# A nanobody against a polyisoprenoid-binding protein

The target was a polyisoprenoid-binding protein from Gammaproteobacteria.

Target sequence: MNKRITSLIGAALLSTSALAAPTTYSVDPSHTFAVASWSHFGFSTPTAVFAGAEGTVTYDSDKPADSKIDISVSIDTVDSFVEKLNEEFVSSDWFDAAKYPKATFVSSKVVPHGDNKFSVTGDLTIKGTTKSVTMDATLNGMGEHPMTGKQAIGFDATTVIKRSDFGIDQYVPHVGDEITLRLTTEAQAK

Starting nanobody, numbered sequentially like the target: QVQLAESGGGLVQAGGSLRLSCAASGRTDGILTMGWFRQAPGKERDFVAGIIVAVGETYYADSVKGRFTITRDNYKNTLYLQMDSLKPEDTAVYYCKGRVRLQGGSKYTSVWGQGTLVTVSS

The predicted pose of the binder on its target:
Amino acid sequence: MNKRITSLIGAALLSTSALAAPTTYSVDPSHTFAVASWSHFGFSTPTAVFAGAEGTVTYDSDKPADSKIDISVSIDTVDSFVEKLNEEFVSSDWFDAAKYPKATFVSSKVVPHGDNKFSVTGDLTIKGTTKSVTMDATLNGMGEHPMTGKQAIGFDATTVIKRSDFGIDQYVPHVGDEITLRLTTEAQAK
Amino acid sequence: QVQLAESGGGLVQAGGSLRLSCAASGRTDGILTMGWFRQAPGKERDFVAGIIVAVGETYYADSVKGRFTITRDNYKNTLYLQMDSLKPEDTAVYYCKGRVRLQGGSKYTSVWGQGTLVTVSS
């Protein structure tokens, strides 16, 4: 009777479940958005949403600090619920979307804080100007996507920027310079 | 393609209520925002209320805050506008709008319904 085969099979099965590799996820443009809000004369908090997202998230569950984010949104997707304001935003006086069609973020440093929270520092490029920003991110979940069967990951992030830093300073300070960004993404592995 | 169909307009006395509906059909998984707009005779089309679909946040024009409520039925892909405390200045054709992703790309476009007339009498 050959007892060695039973012991070896059991050990091999346990070791395969412990290995996690870095996984690169492609963003889902139907579930990846940037929502911007600002003060208008101190009376109201207008909002606009940007979509048309492209890019990747590389998440390393073994070494989260080695994770990487490279995501863009398309400026011409903007919706502020005011058609004339949407047209103004894409014009040369604001985002100049004909020349700078995308806003992009490329991470340079990821600091895990536990409880699925992270500080993500990276290069934010808007209207051709690049600034280093830090976003507060939360991993909402990961696992098999129920509709596609692919591995999926989801994050939320927030930050505050100054639009004047990117050359979008029309009516500062009466239309607020500080922009609160709330970001959400779903992404799926290949 | 997304198609939008409004209903629920009519004649109502000042102080009354109406509920408008906007049924979305077709490929509704690409809808970024939905909203209600209105156009009074001789005026530009104005924003009334909107929702960012993916995050569920709602927004209102100042002239309707506290009187109108926008909601969405996720099962039916139907947008509603509950209009309370109606005033004669609310008289307009009300339009449903969606901002939708074109299939196979990152481009978005606006889709409009045909409109439904609301008349508020004194």

Every structure here was computed, and every verdict on binding was drawn from those models rather than from measurement.

## CDR1 and the target's F33, V49 and A51

The first variant made two changes, G to S at position 30 and R to L at position 101. The predicted consequence was weaker binding. The binder's G30 had no steady contact with the target, and its R101, in CDR3, only grazed the target's P29 and S30. The variant could not be placed reliably, so neither change could be singled out, and the starting design remained the running best.

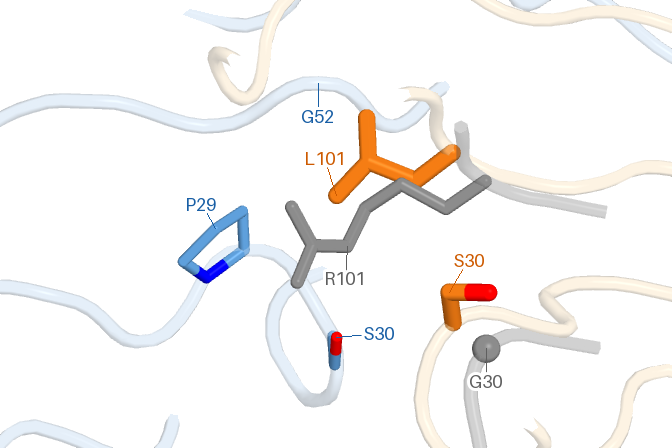
G to S at position 30 and R to L at position 101, near the target's P29, S30 and G52, with old side chains gray, new ones orange and target residues blue. Each close-up shows one of several predicted models, with close polar atoms joined by dashes; the description keeps to bonds found in a majority of the models.

Changing L to A at position 32 and R to K at position 99 weakened predicted binding. The binder's L32 had rested against the target's F33, V49 and A51, a nonpolar patch, while R99 had hydrogen-bonded to the backbone of the target's D76. Both side chains became smaller, but the model was too uncertain to show what contacts survived.

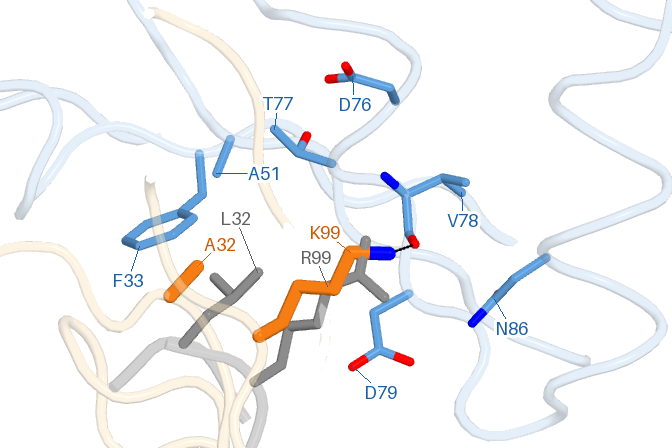
L to A at position 32 and R to K at position 99, with the target's F33, A51 and D76 to D79.

With L to A at position 32 introduced alone, the predicted affinity fell sharply. No dependable binding position emerged. Alanine has only a methyl group to offer, so the likely reading was that this design, with its other residues as they stood, relied on leucine's reach across the nonpolar patch.

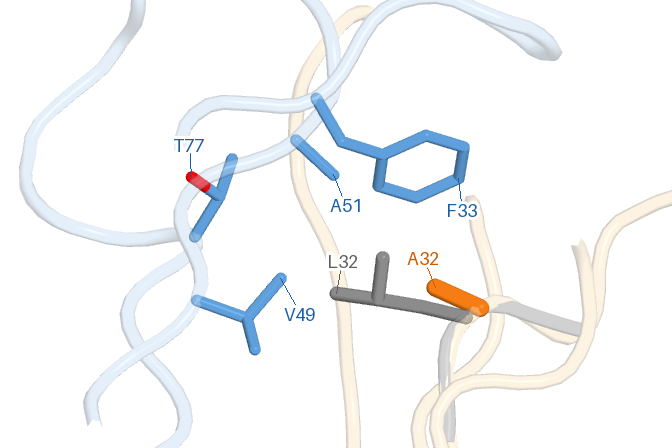
L to A at position 32, beside the target's F33, V49, A51 and T77.

Under G to S at position 30 alone, the modelled interface became weaker. Neither residue touched the target steadily, yet the salt bridge between the binder's K107 and the target's D76 disappeared. Glycine allows backbone angles that serine disfavors, so the change may have acted indirectly, through the shape of the loop.

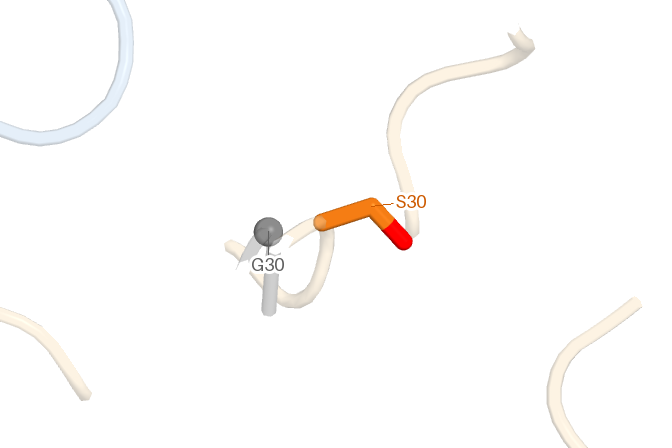
G to S at position 30, with no target residue close enough to be drawn.

When L to S at position 32 and I to H at position 51 were introduced into the running best, predicted binding was weakened. Serine brought a small polar group to the nonpolar patch, and histidine replaced a CDR2 residue that had just brushed the target's F81. The resulting complex was uncertain, and either change could have contributed.

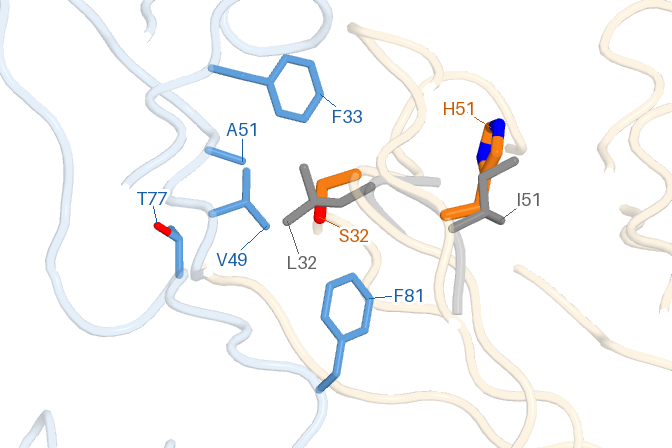
L to S at position 32 and I to H at position 51, with the target's F33, V49, A51 and F81.

## The target's D79 and R182

The next change was T to I at position 33, and the predicted consequence was much weaker binding. The binder's T33 had lain against the target's D79 and F81 and hydrogen-bonded to D79. Isoleucine is branched like threonine but is bulkier and has no hydroxyl. No reliable arrangement was found, which suggested that the site needed the hydrogen bond, the small size, or both.

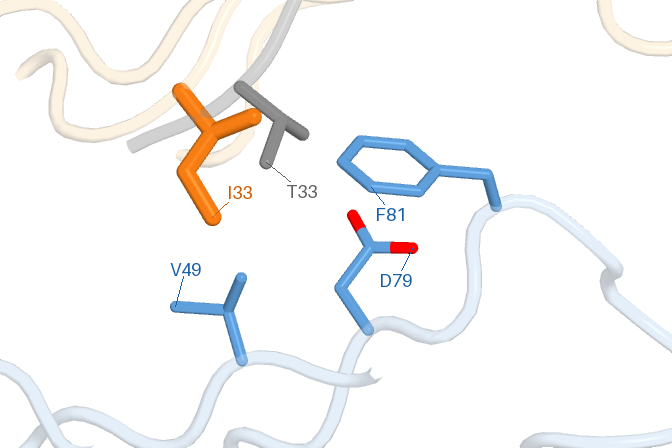
T to I at position 33, beside the target's V49, D79 and F81.

Changing D to I at position 29 and E to Q at position 57 greatly weakened predicted binding. The binder's D29 had only skimmed the target's S30, but E57, in CDR2, had formed a salt bridge with the target's R182. Glutamine keeps the shape of glutamate without its charge, so losing that pairing was a plausible cause, though the paired changes and an uncertain model left it unproven.

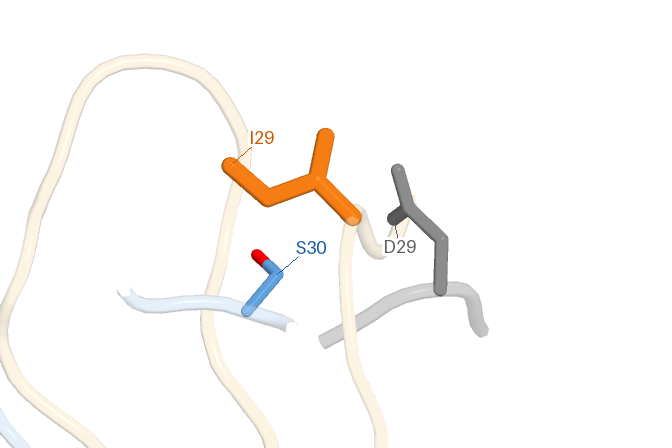
D to I at position 29, near the target's S30, with the variant laid onto the earlier design's pose.

With L to F at position 32 and E to Q at position 57 introduced, the predicted affinity fell. Phenylalanine kept position 32 nonpolar but was larger and stiffer, and glutamine again removed the charge facing the target's R182. The binder could not be positioned with confidence, so the ring's own effect stayed unknown. The starting design was still the running best.

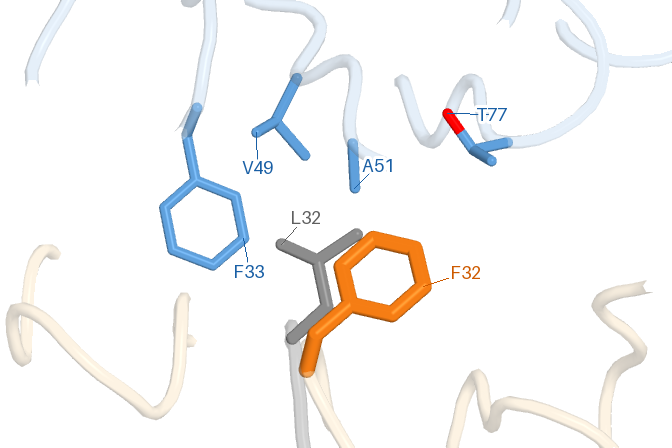
L to F at position 32, beside the target's F33, V49, A51 and T77.

## CDR3 and the target's S30 and T77

Under I to T at position 51 and Y to F at position 108, the modelled interface became weaker. The binder's T51 grazed the target's F81 as isoleucine had, and F108 met the target's A51 and T77 as tyrosine had. The contacts at the changed positions therefore explained little, although the salt bridge from the binder's K107 to the target's D76 was lost.

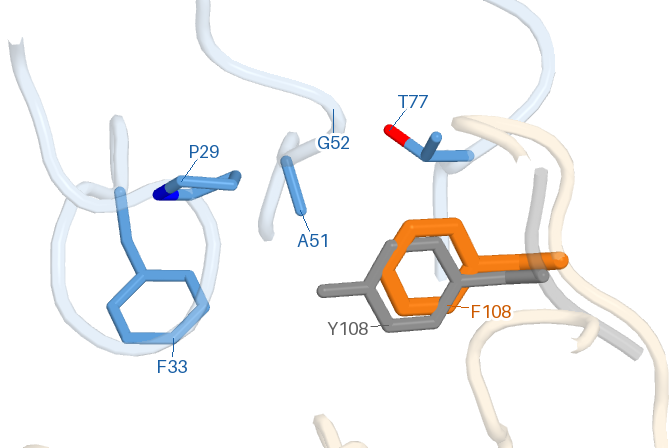
Y to F at position 108, among the target's P29, F33, A51, G52 and T77.

When D to L at position 29 and Y to W at position 108 were introduced, predicted binding was improved. The binder's L29 made a backbone hydrogen bond to the target's S30, which aspartate had hardly reached. W108 kept the contacts with the target's A51 and T77 and extended to S30 and F33. The broader ring probably filled this site more fully, but the gain belonged to the pair, and both changes entered the running best.

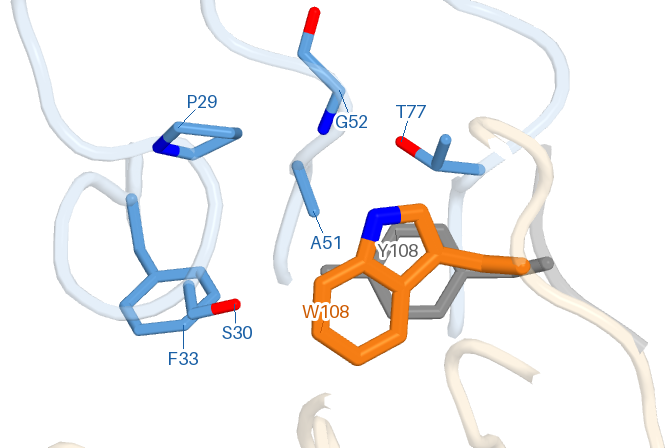
Y to W at position 108, among the target's P29, S30, F33, A51, G52 and T77.

Next came L to Q at position 29 and T to R at position 33, and the predicted consequence was far weaker binding. Glutamine could in principle have kept the backbone bond to the target's S30. Arginine might seem a natural partner for the target's D79, but it is much longer than threonine and may have crowded the space beside the target's F81. With no trustworthy complex, that remained an inference.

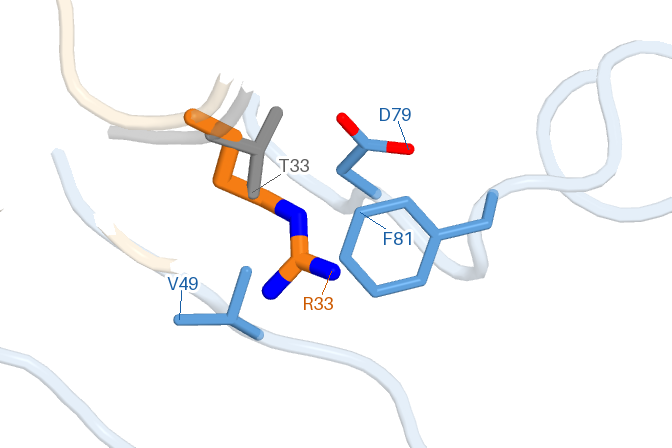
T to R at position 33, near the target's V49, D79 and F81, with the variant laid onto the earlier design's pose.

Changing W to M at position 108 greatly weakened predicted binding. The tryptophan had spanned the target's S30, F33, A51 and T77, and without it the binder found no convincing placement. Methionine is nonpolar too, but narrow and flexible, so the site appeared to favor a broad, rigid surface.

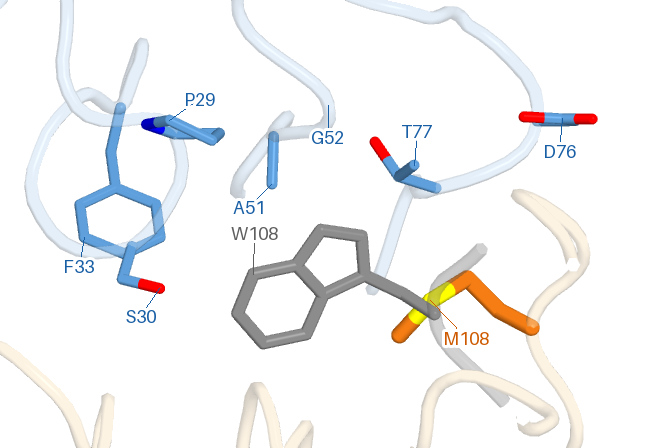
W to M at position 108, among the target's S30, F33, A51 and T77.

With R to K at position 99 introduced alone, the predicted affinity rose. In the running best, arginine had touched the target's T77 and hydrogen-bonded to the backbone of D76, T77 and V78. Lysine gave up the D76 bond, kept the others and came against the target's D79. Its compact positive tip may have fitted this acidic stretch better. The change had earlier fared poorly alongside alanine at position 32, but now it was carried forward.

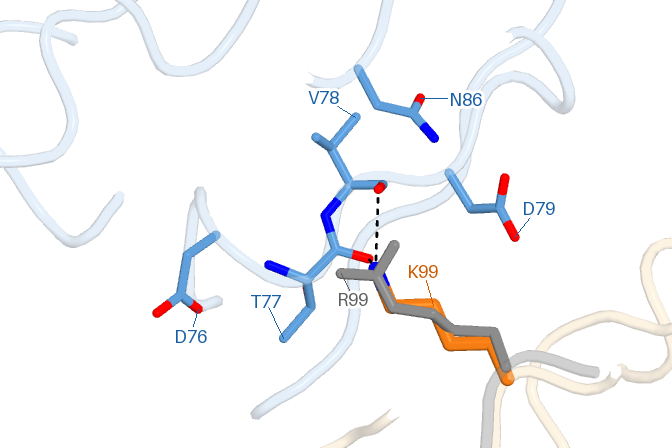
R to K at position 99, beside the target's D76, T77, V78, D79 and N86.

## CDR2 and the target's strands

Under G to K at position 50 and Y to E at position 59, the modelled interface became weaker. The binder's G50 had scarcely reached the target's F81, whereas K50 lay against it and hydrogen-bonded to the target's T47 and S80. E59 touched the target's P46 and still hydrogen-bonded to T47, but lacked tyrosine's packing against T47 and F81.

The binder also shifted. It gained contacts with the target's V35 and the backbone of F81, but its T33 let go of the target's D79, and its L32 left the target's A51. The new hydrogen bonds apparently did not repay those losses.

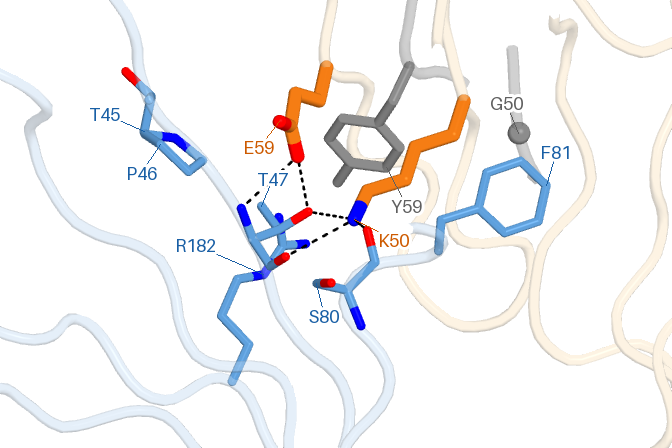
G to K at position 50 and Y to E at position 59, with the target's P46, T47, S80 and F81.

When L to V at position 29 and A to I at position 54 were introduced into the running best, predicted binding was weakened. Valine kept the backbone bond to the target's S30. Isoleucine kept alanine's contact with the target's F33 and also reached T184. The contacts did not explain the decline, a reminder that touching more of the target need not help.

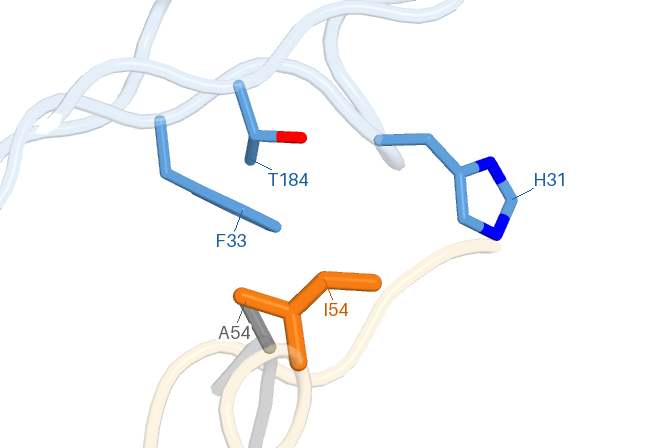
A to I at position 54, beside the target's H31, F33 and T184.

## The loops around the target's T77

The changes L to I at position 29 and K to P at position 99 had the predicted consequence of much weaker binding. The binder's L29 had bonded to the target's S30, and K99 to the backbone of the target's T77 and V78. Proline cannot donate hydrogen bonds and restricts the loop, which made it the likelier cause. However, the model was unreliable, and the branched isoleucine could also have mattered.

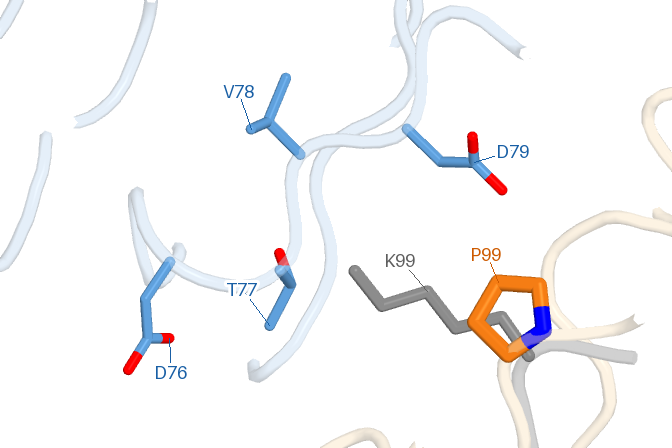
K to P at position 99, beside the target's D76, T77, V78 and D79.

Changing T to I at position 28 and L to A at position 32 improved predicted binding, and both were kept. Neither residue at position 28 touched the target steadily. The binder's A32 held only the target's F33, while its T33 gained a contact with the target's V49. Its K99 lost the backbone bonds and the contact with the target's D79.

These contacts did not account for the gain. The same alanine had been very costly in the starting design, so its effect probably depended on its surroundings, now including I28, L29, K99 and W108. Tryptophan, which also covered the target's F33 and A51, may have made leucine dispensable.

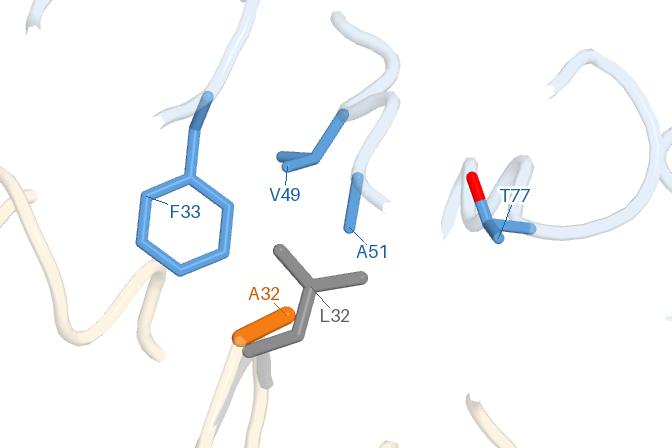
L to A at position 32, beside the target's F33, V49, A51 and T77.

## The whole interface

That variant was the best overall, with a confidently modelled interface and far better predicted binding than the start. It carried I28, L29, A32, K99 and W108.

Final sequence: QVQLAESGGGLVQAGGSLRLSCAASGRILGIATMGWFRQAPGKERDFVAGIIVAVGETYYADSVKGRFTITRDNYKNTLYLQMDSLKPEDTAVYYCKGKVRLQGGSKWTSVWGQGTLVTVSS

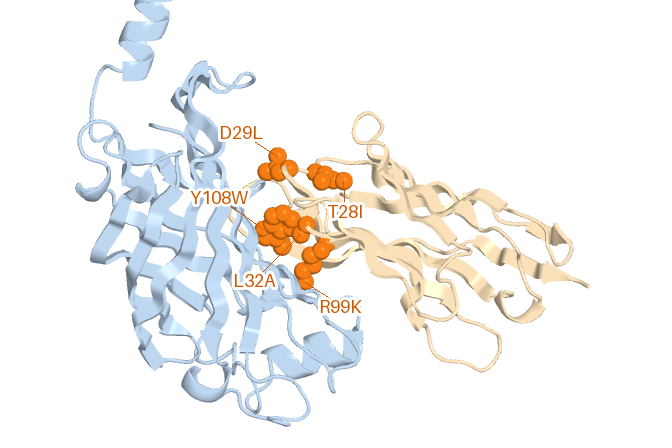
The final complex, with the target pale blue, the binder pale orange and the side chains that differ from the start as orange spheres.

The predictions favored nonpolar cover for two phenylalanines on the target. Its F33 was met by the binder's A32, A54 and W108, and the clearest preference there was for a large aromatic at position 108. The target's F81 was surrounded by the binder's T33, F37, F47, I52 and Y59, with I52 also reaching the target's V35 and V49. Position 33 appeared to need a small side chain able to hydrogen-bond to the target's D79.

Around that core, the models favored complementary charges. The binder's K97 paired with the target's D79 and E83, and its E57 with the target's R182, though neither was tested alone. Lysine suited position 99, beside the target's T77. The binder's L29 backbone and R101 bonded to the target's S30, and its S106 to the target's E54.

The predictions argued against bulk at position 33, methionine at 108 and serine in place of G30. Less directly, they disfavored proline at 99, a neutral residue at 57, and charges at 50 and 59 together. Alanine at position 32 was favored only in the company of the other retained changes.